The site on the nicotinamide-nucleotide amidohydrolase PncC from Alphaproteobacteria posed a problem of mixed chemistry. A strand with available backbone hydrogen-bonding groups ran beside helices on which acidic, basic and nonpolar side chains lay close together, and a nanobody (VHH) had to accommodate all of them. All structures were computed, and every effect on binding reflects a prediction model's rating of the interface rather than a measurement.

Target sequence: MFPNKIKNKAKIVFKLCLKKKIKLAFAESCTGGLLSSLITSFPNSSKIFTCGYVTYSNLSKEKMLGISKKKLKKYGAVSEEIAKLMAYSAAIKGNANIGVGITGIAGPGGATKTKKVGEVYIALSVFKNKKFIQNYLSNLPPNKGTREGIRLSSVDCALDCLLNICKSKVI

Starting nanobody: QVQLQESGGGLVQAGGSLRLSCAASGSIDTDANMGWYRQAPGKQREFVAISASRSNLRAGSVKGRFTISRDNAKNTVYLQMNSLEPEDTAVYYCNVVDTEDTYWGQGTQVTVSA

Predicted complex (target, then binder):
């Protein structure tokens, strides 16, 4: 299902979250719940994972995450700004220390004039003592991978981000 | 054992640019994350950016002004800082993170005058 390298990285993130008592919540679009599925594959995952949202349409981002139609029109669903809002909303609604937002174009279709296949934005919203600290931002480097490859690379990128945040003193 | 040496700091006027470099000695996994933190006087050390094997991660507060890049052949990570503001004044620390360990440099001072 997942490459061993990705599974091993997820296990390290899981163990760090257990040790530091970090709660996670995810809002996923192009990854379709793959990150949530991976994190919940470990026994006792409920101790560190609160919820995942698969907000595949703009309407679902509005209804489930409270992201305004105005902002979706202004920035487009595949954007850094919307990834930040997805991450923030997931953390708030999931009462989590870290919310992760993932939105992008896994392909082979879905490109627009300004957004290419493989373009994926990832954001982490970090809370400490129920107070918002900061957003952290990432994106996939340009690539021409397959749909499955782009989705897996997005999960891998999100895990790298989580690893670095969980090892740092920001949380 | 990994040792990190930062360079490129200094005094610059607001609106100016600096490029920080961090060379790592010793054995570095190509999958290791290399990046930058900063600590302003009287504040906690904060995350700035990292270069991971497949992507970059950056703090929202520096969006668009700072760019991280990496030269794996030289085991060196760079932070290009443009449009500097007095609020960017801090000691900037190089950081390497792999699955087992975290390494820190000694830091380089960046001072942005009004």

Residues are numbered sequentially along each chain, not by an antibody scheme. In the starting model, CDR2 and the adjoining framework followed target strand residues 134–138 and touched the helix bearing target D156, D160 and N164. CDR1 reached target K5 and N164, and CDR3 met target I12 and K167. Each candidate was made from, and compared with, the best design so far, called the working design. All substitutions were in the binder.

## Candidate 1

D31G + R58K was expected to hurt binding. D31 in CDR1 had formed a salt bridge with target K5, while R58 in CDR2 had paired with target E80 and bonded to the backbone of target L137. Glycine removed a charge and lysine shortened a basic side chain. The candidate could not be placed reliably on the target, and neither substitution could be singled out.

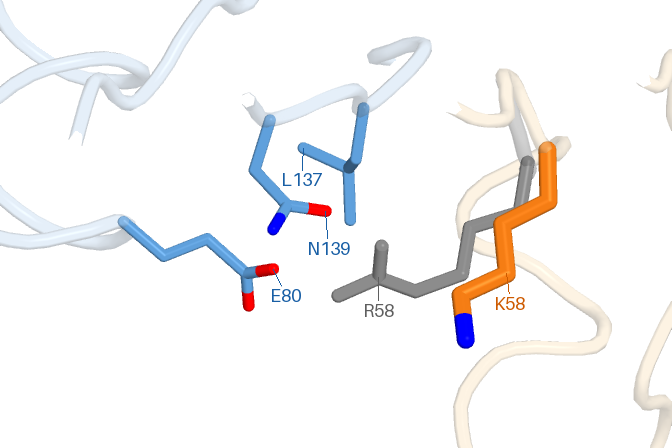
R58K near target E80, L137 and N139, with the old side chain gray, the new one orange and target residues blue. Throughout, dashed lines are the polar contacts of just the one model drawn; the discussion ignores those that don't recur across predictions.

## Candidate 2

S55K + D98E was inferior by the score. S55 in CDR2 had rested against target C157, and D98 in CDR3 had made a backbone hydrogen bond with target K167. A long lysine may have been hard to fit where serine sat, but the modelled binding position was too uncertain to show this.

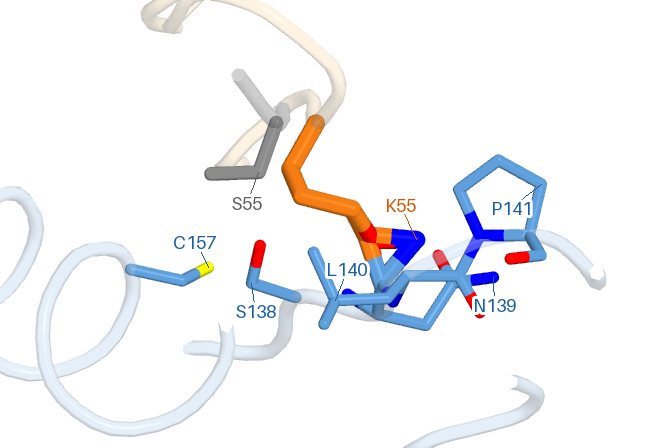
S55K with target S138, N139, L140, P141 and C157.

## Candidate 3

R54F + A59I, both in CDR2, was expected to hurt. Phenylalanine could not reproduce the salt bridge from R54 to target D156, and isoleucine added bulk where A59 had met target Y136. No dependable complex emerged, so the starting sequence remained the working design.

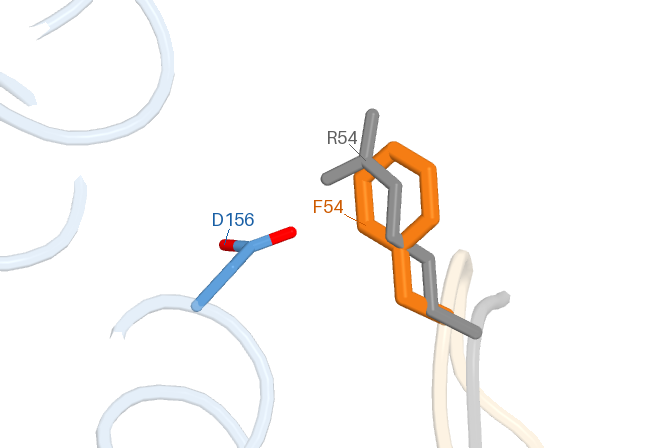
R54F beside target D156.

## Candidate 4

A52M was far superior by the score and became the working design. Alanine at this CDR2 position had touched target D160, whereas methionine lay against both D160 and C161. Its flexible, nonpolar side chain probably filled space along the helix that a methyl group could not reach.

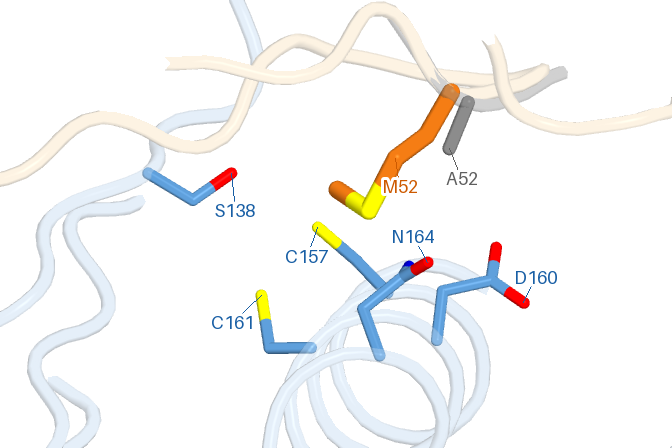
A52M among target S138, C157, D160, C161 and N164.

## Candidate 5

M52A + N56P was expected to hurt greatly. The restored alanine lost target C161 and only grazed D160. Proline at CDR2 position 56 kept the backbone hydrogen bond to target S138, and binder S53 and K63 gained contacts with target D160 and E80, respectively. Losing methionine could plausibly account for the decline, although proline may have contributed.

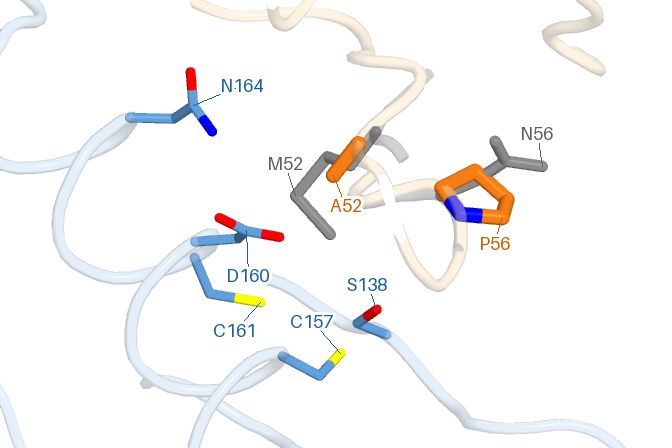
M52A + N56P with target S138, C157, D160, C161 and N164.

## Candidate 6

L57R proved far inferior by the score. Leucine in CDR2 had nestled among target Y136, L137, C161 and I165, bridging strand and helix. With arginine there, the binder had no well-defined placement. The likely reason was the cost of putting a long, charged side chain into a largely nonpolar recess.

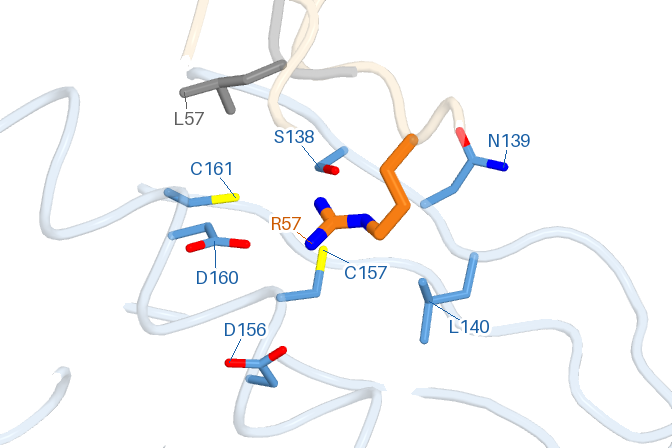
L57R, overlaid on the earlier design's binding position, with target S138, N139, L140, D156, C157, D160 and C161.

## Candidate 7

N56G + D98E was expected to hurt. Glycine preserved the backbone bond to target S138, and E98 bonded through the backbone with target K167, where D98 had no stable contact in the working design. Salt bridges also appeared from binder D31 to target K5 and binder K63 to target E80. These gains did not explain the result; a loop loosened by glycine was one possibility.

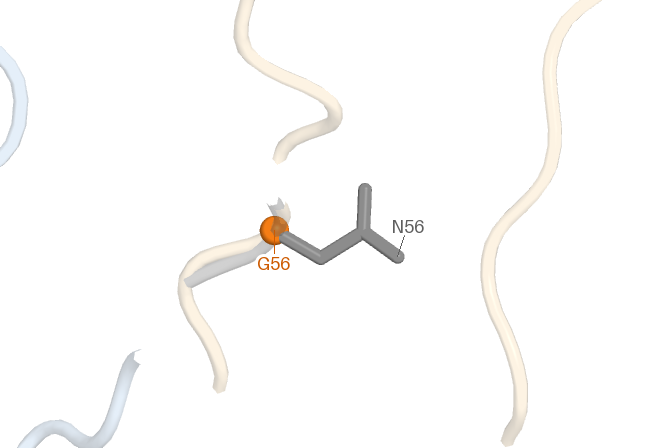
N56G, with no target residue near enough to be drawn.

## Candidate 8

I50F left the score about level and was not retained. The ring at this CDR2 position made fuller contact with target N164 than isoleucine had, and binder F47 reached target I165. However, binder N33 lost its hydrogen bond to target N164, so the gains and the loss may have cancelled.

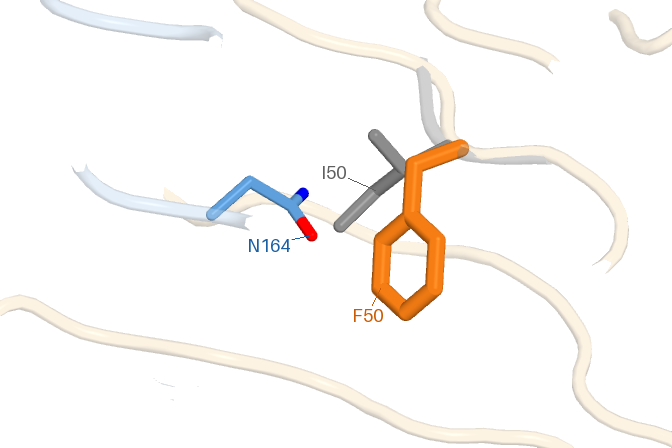
I50F beside target N164.

## Candidate 9

N33H + D98T was expected to help, and both substitutions were carried forward. Histidine in CDR1 kept asparagine's hydrogen bond to target N164 and also lay against target D160. Position 98 had no lasting contact before or after. Binder D31, S53 and K63 gained polar interactions with target K5, D160 and E80, respectively. A ring able to both pack and hydrogen-bond offered the more visible explanation, but the two substitutions were not separated.

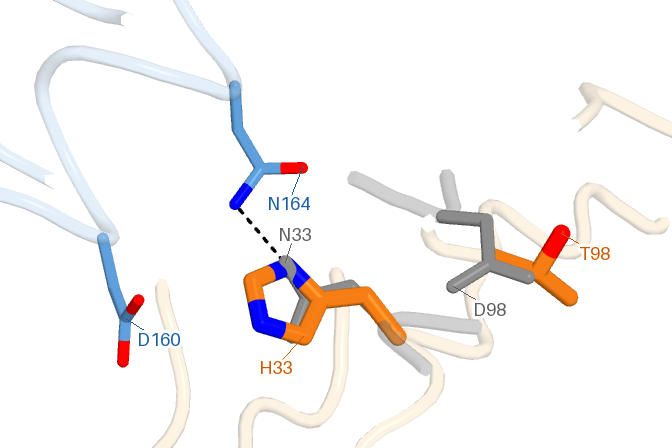
N33H + D98T with target D160 and N164.

## Candidate 10

R54Y + R58Y was expected to make little difference and was not adopted. R54 had contacted target L140, S153 and D156, whereas Y54 only brushed target P141. Y58 kept the backbone bond to target L137, and binder G60 gained one to target Q134. The salt bridges of both arginines disappeared at no evident net cost, suggesting that they were replaceable while the backbone pairing held.

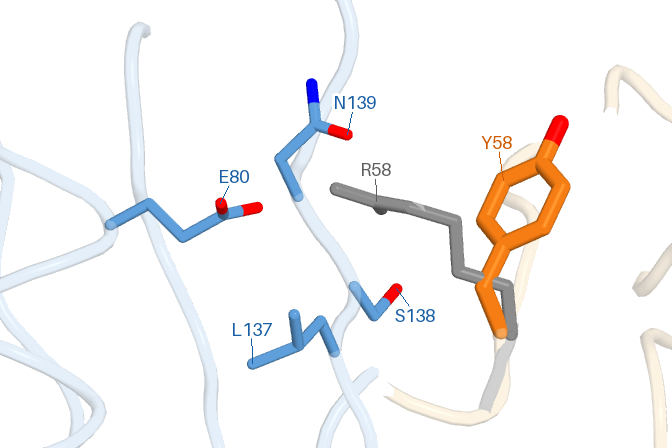
R58Y with target E80, L137, S138 and N139.

## Candidate 11

By the score, H33R was inferior. Arginine lay against target L163 and N164, but gave up histidine's hydrogen bond to N164 and its contact with D160. It also brought positive charge close to target K167, and the neighboring CDR2 contacts thinned. Excess length and charge repulsion probably both counted against it.

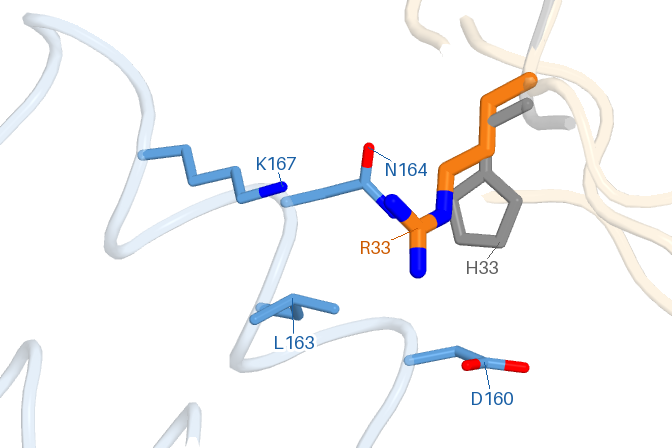
H33R with target D160, L163, N164 and K167.

## Candidate 12

I50L was expected to hurt. Leucine still touched target N164, but binder L57, A59 and S61 lost contacts with target I165, Y136 and Q134, respectively. Binder T98 gained a backbone bond to target K167, while framework R45 approached the like charge of target K169. The altered branching may have shifted the binder slightly away from the strand.

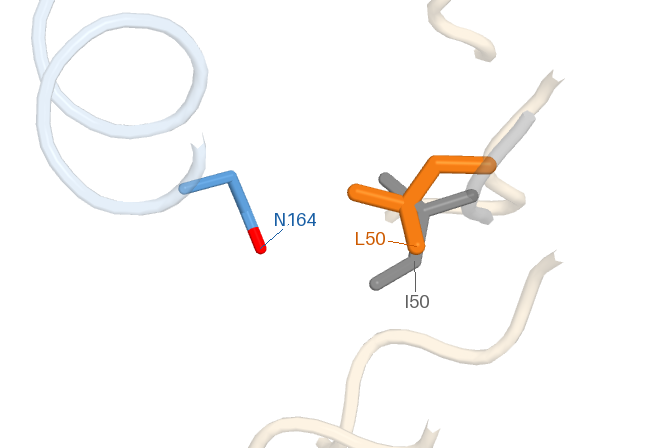
I50L beside target N164.

## Candidate 13

T99L + E100Y was superior by the score and became the working design. Neither CDR3 position had held a stable contact in the preceding model. L99 now lay against target K9 and I12 and made a backbone bond with target K167, as did binder T98, while Y100 also covered target I12. The larger, more hydrophobic pair appeared to suit isoleucine and the hydrocarbon stem of lysine, though their separate contributions were unknown.

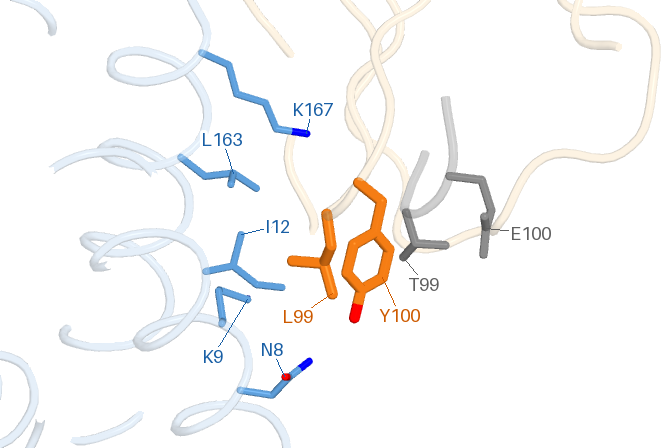
T99L + E100Y with target N8, K9, I12, L163 and K167.

## Candidate 14

H33K + L99W was expected to hurt severely. Lysine made only glancing contact with target D160 and N164, and tryptophan kept none of leucine's contacts with target K9, I12 and K167. Binder D31 and R54 lost interactions too. Tryptophan may have been too bulky, but the simultaneous loss of histidine prevented assigning the effect.

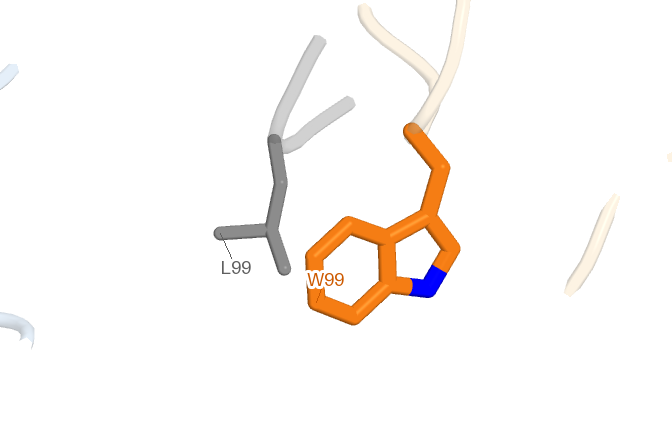
L99W, with the earlier binder overlaid on the new binding position and no target residue near enough to be drawn.

## Candidate 15

S53T scored about the same as the working design, which was kept. Serine and threonine at this CDR2 position both only skimmed target D160, so the extra methyl group apparently found little to engage.

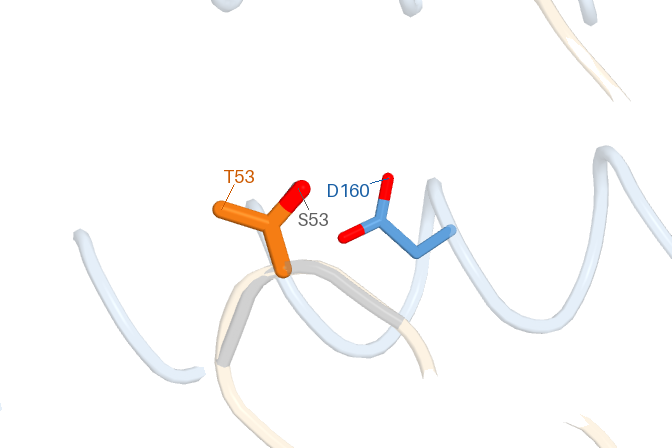
S53T near target D160.

## Candidate 16

S55A was expected to be roughly neutral and was not carried forward. Serine had hydrogen-bonded to target S138 and the backbone of target N139, whereas alanine sat loosely among target S138, N139, L140 and C157. Those bonds seemed to add little, perhaps because water could satisfy the same groups.

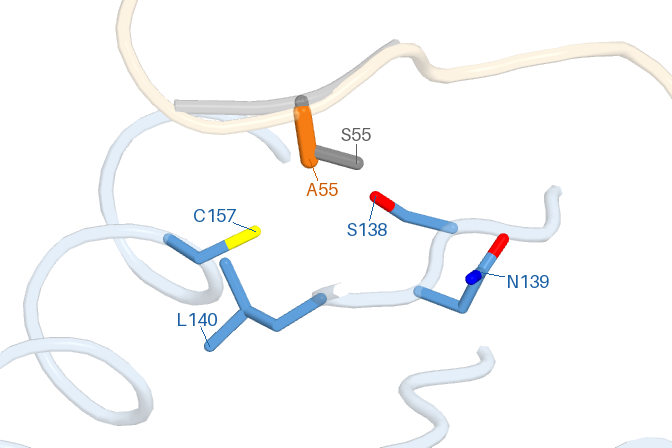
S55A with target S138, N139, L140 and C157.

## Candidate 17

R54V + A59R was inferior by the score. Valine lost arginine's bonds to target S153 and D156 and only grazed target L140 and P141. R59 added contact with target Q134 to that with Y136, but binder S55 and K63 lost their bonds to target S138 and E80, respectively. Since R54 had been replaced without net loss in candidate 10, crowding at position 59 was a plausible, unproven contributor.

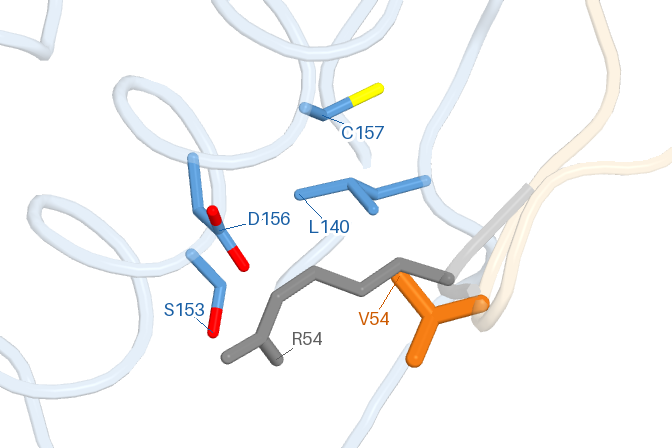
R54V with target L140, S153, D156 and C157.

## Candidate 18

H33V + A59D was expected to hurt substantially. Valine could not reproduce histidine's hydrogen bond to target N164 and no longer reached target D160. Aspartate touched target Q134 and Y136, putting a charge where a methyl group had met the aromatic residue. Binder Y37 and R54 also lost contacts. Either substitution could have been responsible.

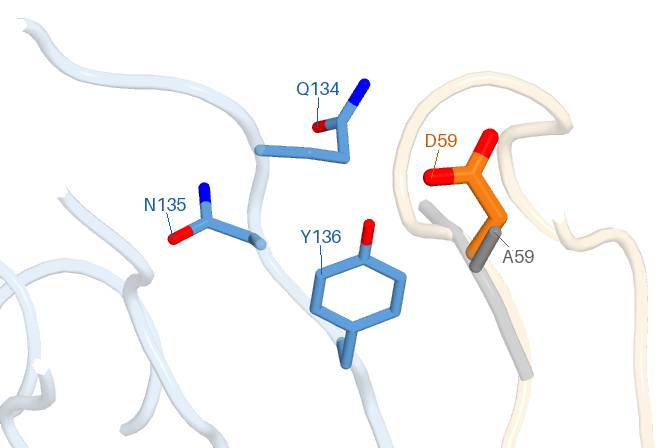
A59D with target Q134, N135 and Y136.

## The final design and what the target favored

The best design was candidate 13, which carried N33H + A52M + D98T + T99L + E100Y. It was far superior to the starting nanobody by the score, and its interface was predicted with confidence.

Final nanobody: QVQLQESGGGLVQAGGSLRLSCAASGSIDTDAHMGWYRQAPGKQREFVAISMSRSNLRAGSVKGRFTISRDNAKNTVYLQMNSLEPEDTAVYYCNVVTLYDTYWGQGTQVTVSA

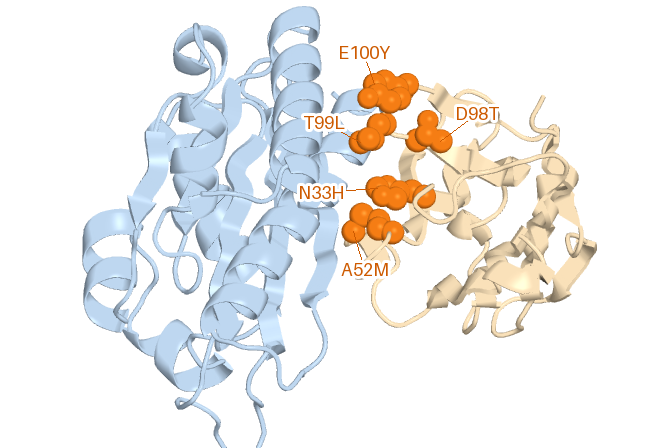
The final complex, with the target pale blue, the binder pale orange and side chains that differ from the start as orange spheres.

The predictions favored a nonpolar center in CDR2, with methionine at binder position 52 against target D160 and C161, and leucine at 57 between the target's strand and helix. Single substitutions gave these the clearest support. Beside them, binder positions 56, 58 and 60 made backbone bonds to the target strand. Position 33 favored histidine, compact and able to bond to target N164 while covering D160. In CDR3, leucine at 99 and tyrosine at 100 were favored as a pair over target I12.

The predictions were more tolerant of small residues at binder positions 53 and 55, of tyrosines at 54 and 58 together, and of phenylalanine, though not leucine, for I50. They argued against arginine at 57 or 33 and against shrinking M52 to alanine. Larger residues at 59, glutamate at 98, tryptophan at 99, and lysine or valine at 33 appeared only in inferior pairs and warranted caution. Overall, the predictions favored closely fitting side chains around an intact backbone pairing more consistently than additional salt bridges.